Designing a nanobody against ribosomal protein uS8

A lysine on a helix is the landmark of this site on small ribosomal subunit protein uS8, from the Patescibacteria group. The binder is a nanobody, and both chains are numbered sequentially, without an antibody numbering scheme.

Target: MLITDPIGDFIVRLKNATDVRKGSISVPYSKLKFAVAMTLKKSGYVGEVSESGSGTNRMLVVGLVYSTEGLPKIQGVKRISKPGRRLYAKAREVFPVKYGKGLLVLSTPQGIVTDREARQNRLGGERLFTIW

Starting binder: QVQLAESGGGLVQPGGSLRLSCSASGGIDGTFSEGWYRQAPGKQRELVASIFKKLNQGTNYADSVKGRFTISRDNVEKRVYLEMNNLKPEDTAVYYCNADKPDYVYWGQGTQVTVSS

That lysine is the target's K31, initially surrounded by binder F32, S33, S50, F52, N98 and D100. All structures here, and the effects of every substitution, are inferred from computed models rather than measured. Each variant is built on the running best and compared with it.

In which direction do F52Y, K54G, P102V and D103Y together push predicted binding? Upward. In the binder's CDR2, Y52 keeps the phenylalanine's packing on target K31, F34 and A35, while position 54 still only grazes target Q110. In CDR3, V102 rests on target L32, where proline lay against S107 and L128. Y103 gives up a salt bridge to target R86, but packs on P83, R86 and E126 and hydrogen-bonds to E126, possibly relieving a repulsion between acids. All four carry forward, with none individually credited.

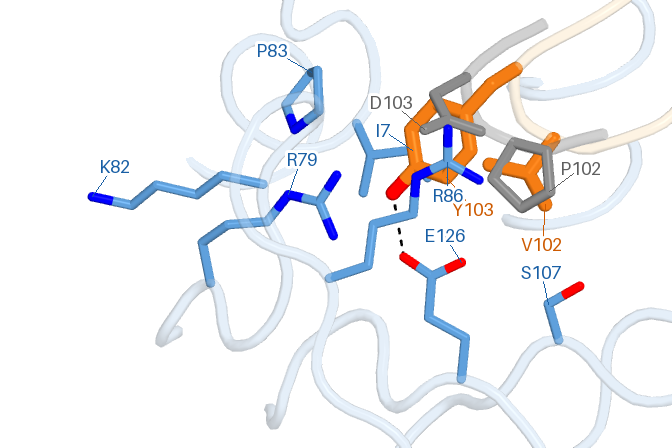
D103Y and P102V near target P83, R86, S107 and E126, with old side chains gray, new ones orange and target residues blue. Only one of the repeated predictions is pictured each time, with dashes for its possible hydrogen bonds; the text follows the consensus of the predictions, so the two can differ.

Are S33N, E34M and Y103R a gain-of-affinity combination? No, predicted affinity falls sharply, and the model cannot place the binder reliably. In CDR1, S33 had hydrogen-bonded to target K31 and E34 had hardly reached it. Arginine at 103 would bring positive charge toward target R86, but any of the three could be responsible.

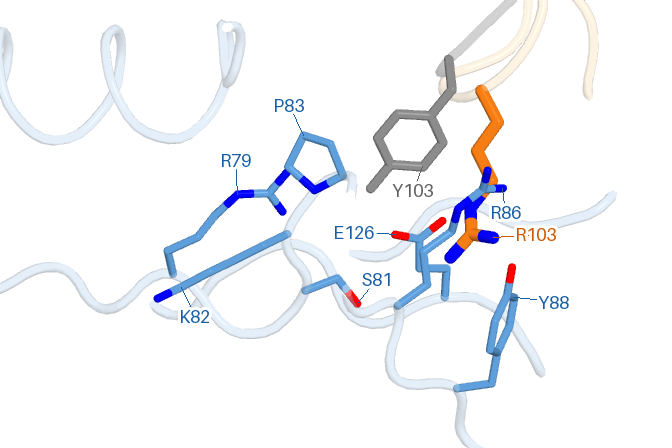
Y103R, overlaid on the earlier pose, near target R79, R86 and E126.

True or false: S50E, N56D, V102R and Y104W make a weaker binder. True, it is predicted to be far weaker, with no dependable pose. Binder S50 had skimmed target K31, N56 had hydrogen-bonded to target T39 and the I112 backbone, and Y104 had no steady partner. Three new charges, one replacing the valine against target L32, may be too much for this surface.

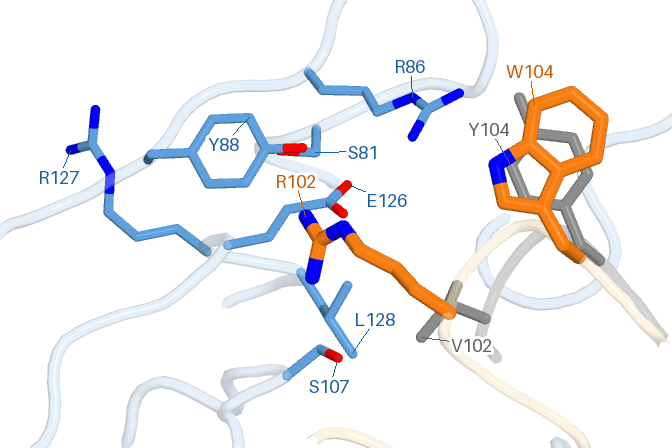
V102R and Y104W, overlaid on the earlier pose, near target R86, S107, E126 and L128.

Where does the variant with Y52P, N56F and D100N stand relative to the running best? Far behind in predicted binding, without a trustworthy pose. It removes the binder's ring against the target helix, the hydrogen-bonding amide at 56 and the CDR3 charge paired with target K31. Each loss could plausibly matter.

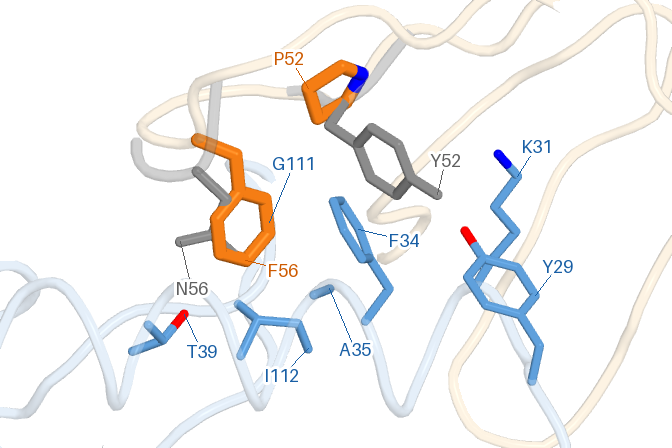
N56F and Y52P near target K31, F34, A35, T39 and I112.

Does Y103R alone improve binding, or is it a liability? It is a large liability in the prediction. The arginine forms a salt bridge with target E126 and hydrogen bonds to the K82 and P83 backbone, but sits close to target R79 and R86. Repulsion from those arginines probably outweighs the new bonds. Binder K53 also loses its hydrogen bond to the target's P109 backbone.

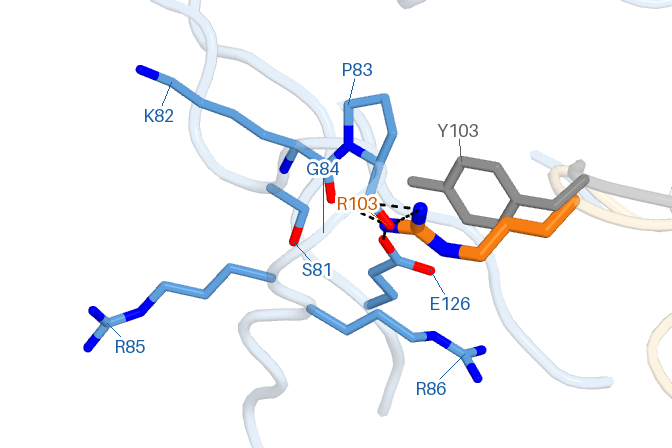
Y103R near target K82, P83, R86 and E126.

Is D100E a gain or a loss for binding? Seemingly a gain, by the prediction, and it joins the running best. The longer acid still packs on target K31, though this model lacks the salt bridge. Meanwhile binder Q57 engages target A35 and T39, as binder N56 releases T39. The benefit may come from CDR2 settling differently, since the local contacts don't explain it.

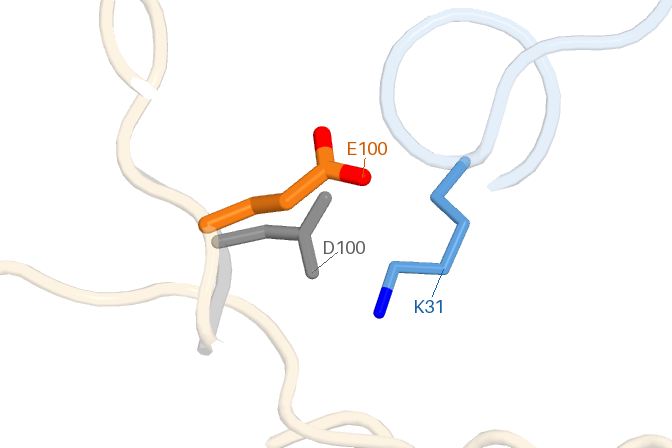
D100E beside target K31.

Which way do D29W, S33Y and Y103T move predicted binding? Downward. In CDR1, W29 finds no steady partner, where aspartate had brushed target T108 and P109, and Y33 packs on target K31 without serine's hydrogen bond. T103 hydrogen-bonds to target R86 but loses tyrosine's broad packing. The binder shifts, and its Q57 leaves target A35 and T39, which may contribute.

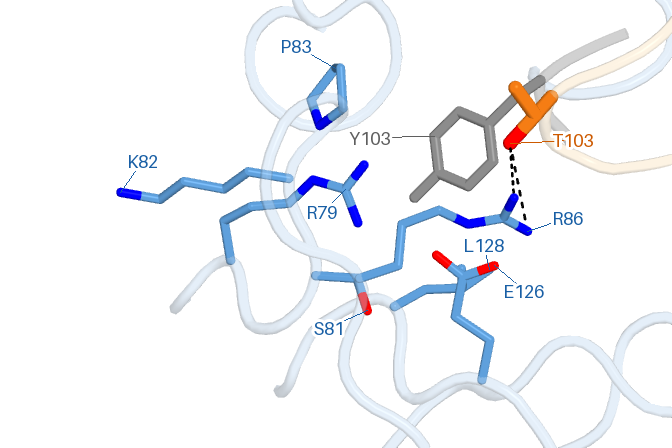
Y103T near target P83, R86 and E126.

Do F32Y, L55A and V102I together raise affinity? No, they reduce predicted affinity. Binder Y32 keeps its packing and adds a hydrogen bond to the target's L32 backbone. A55 reaches target T39, K42 and I112, where leucine had only grazed E117, and I102 moves from target L32 to S107 and I112. Despite these new contacts, binder Q57 again loses its hold on the helix, a possible reason for the decline.

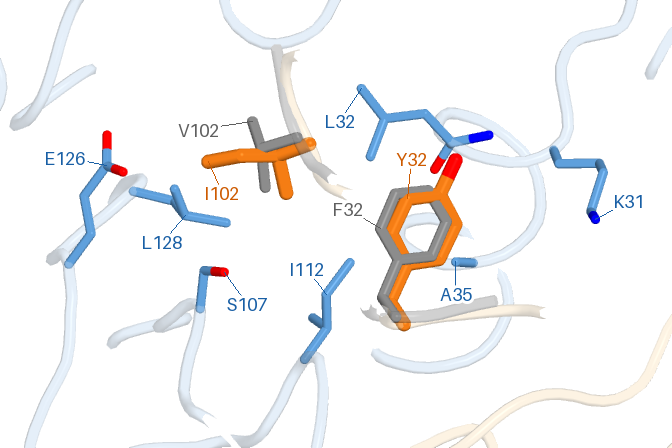
F32Y and V102I near target K31, L32, A35, S107 and I112.

True or false: F32Y, G54N and Y103D weaken the binder. False, it is predicted to bind more strongly, and all three are kept. Binder Y32 again bonds to the target's L32 backbone and now also packs on G111. Where glycine made only glancing contact, N54 bonds backbone to backbone with target Q110 and also to the I112 backbone. D103 restores the salt bridge with target R86, despite nearby E126. Since F32Y has now appeared in both a loss and a gain, its own worth is unsettled.

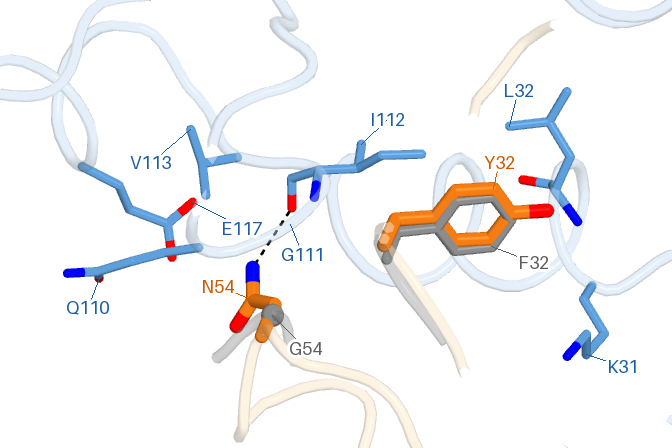
F32Y and G54N near target L32, Q110, G111 and I112.

Where does E100G stand against the running best? Far behind in predicted binding, with no convincing pose. In the running best, binder E100 both packs on target K31 and forms a salt bridge with it. Glycine can do neither and may also loosen CDR3. Together with the setback involving D100N, this suggests that an acid belongs here.

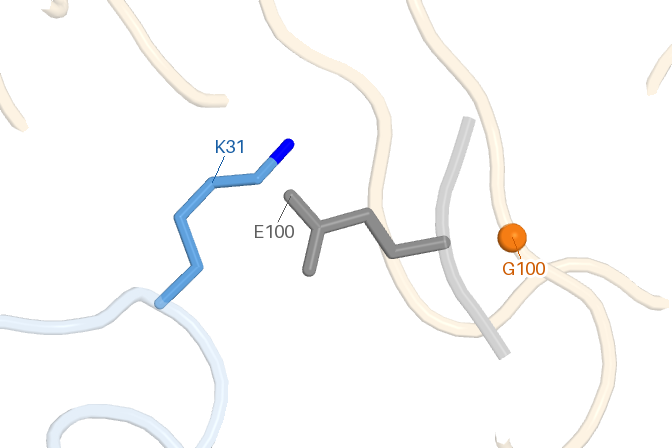
E100G, overlaid on the earlier pose, beside target K31.

Does S50D help binding, or hurt it? It is predicted to hurt badly. Like serine, the aspartate packs on target K31, but it gains no salt bridge. In the framework, binder Q44 loses target T56, and L47 loses Y29 and K31. A poorly paired charge may be disturbing this flank, which would also fit the variant containing S50E.

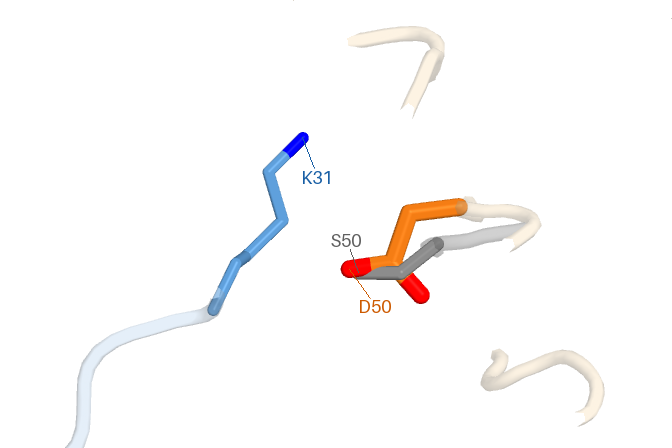
S50D beside target K31.

Taken together, are Y32L, S33N and K53E a gain or a loss? Seemingly a large loss, as the prediction yields no reliable pose. Leucine lacks the ring and hydroxyl that binder Y32 set against target K31, L32, A35, G111 and I112. The other substitutions alter a hydrogen-bond partner of target K31 and reverse the charge resting on target Q110. Their effects cannot be separated.

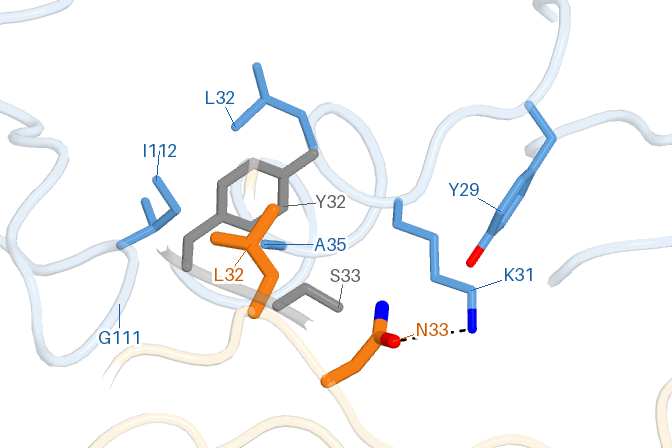
Y32L and S33N near target K31, L32, A35 and I112.

In which direction do S33N, N56D and Q57G push predicted binding? Steeply downward. Binder N33 preserves serine's contacts with target K31, but neither D56 nor G57 holds the target steadily. N56 had packed on target K42 and bonded to E117, which could repel an aspartate. Q57 had bonded to target T39 and the A35 and I112 backbone while packing on A35 and M38. These CDR2 losses are the likelier cause.

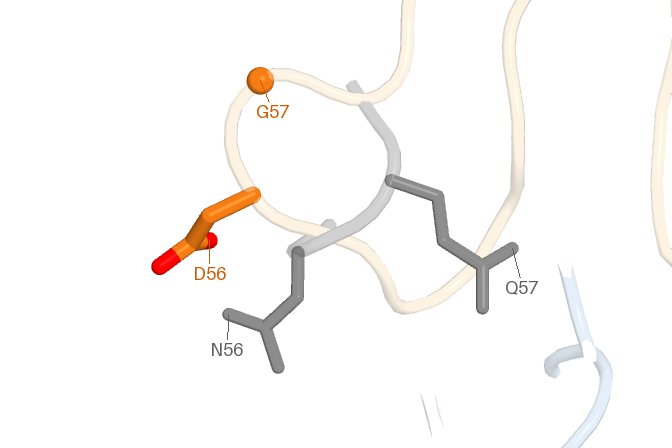
Q57G and N56D, with the old binder overlaid on the new pose and no target residue close enough to draw.

Is S33A a gain-of-affinity substitution? No, predicted affinity is about unchanged, so the running best keeps serine. Alanine still packs on target K31, and as the serine's hydrogen bond disappears, binder Y37 forms one to the same lysine. The hydroxyl at 33 therefore looks dispensable, perhaps because a neighbor compensates.

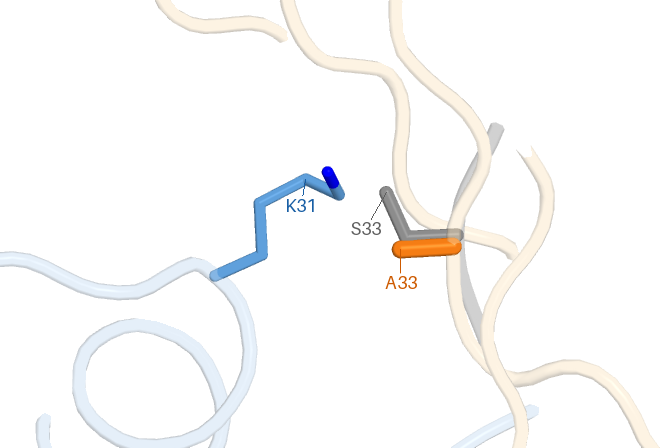
S33A beside target K31.

True or false: K53F, N54V and D103E make a weaker binder. True, predicted binding drops greatly and the pose becomes uncertain. Binder K53 had lain against target Q110, N54 had bonded to the Q110 and I112 backbone, and D103 had paired with target R86. Two hydrophobic side chains may suit that backbone edge poorly, though the longer acid could also be at fault.

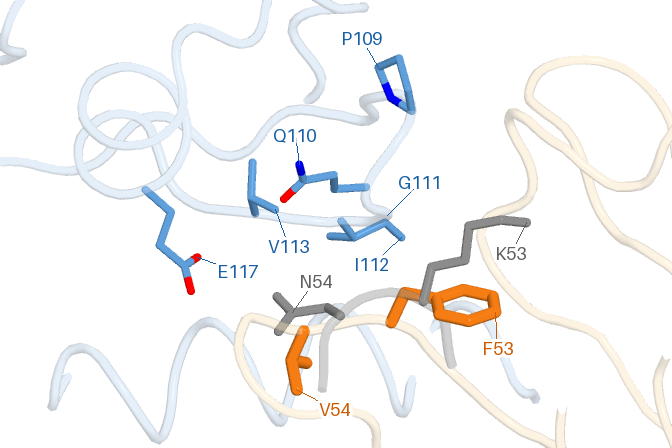
N54V and K53F, overlaid on the earlier pose, near target Q110, G111 and I112.

The best design overall is the one formed by adding F32Y, G54N and Y103D. It differs from the start by F32Y, F52Y, K54N, D100E and P102V, with position 103 back at aspartate. Its modelled interface is confident, and its predicted binding is far better than the starting binder's.

Final binder: QVQLAESGGGLVQPGGSLRLSCSASGGIDGTYSEGWYRQAPGKQRELVASIYKNLNQGTNYADSVKGRFTISRDNVEKRVYLEMNNLKPEDTAVYYCNAEKVDYVYWGQGTQVTVSS

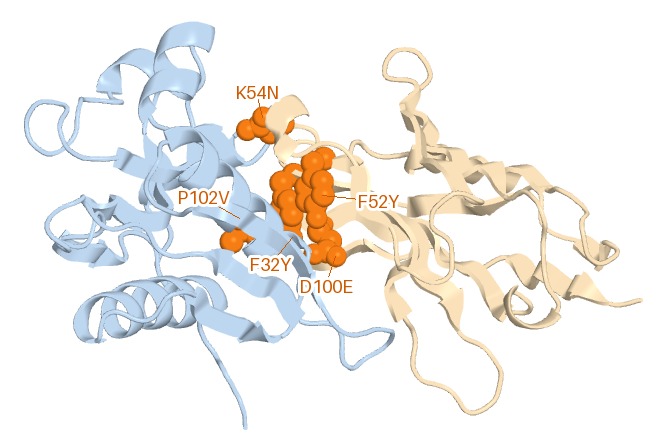
The whole final complex, target pale blue and binder pale orange, with side chains that differ from the start as orange spheres.

The predictions favor a binder that surrounds target K31, with an acid at 100, preferably glutamate, a hydrogen bond from N98, and small uncharged residues at 33 and 50. They favor aromatic rings at binder 32 and 52 against the same helix, and valine at 102 against target L32 and L128. In CDR2, amides at 54, 56 and 57 supply hydrogen bonds to the target's Q110 and I112 backbone, E117 and T39. Binder L47 and N60 hold the flank at target Y29, and position 103 accommodates aspartate or tyrosine beside target R86. Many of these preferences rest on combined substitutions or modelled contacts alone. The clearest things to avoid, each predicted to be costly by itself, are arginine at 103, aspartate at 50 and glycine at 100.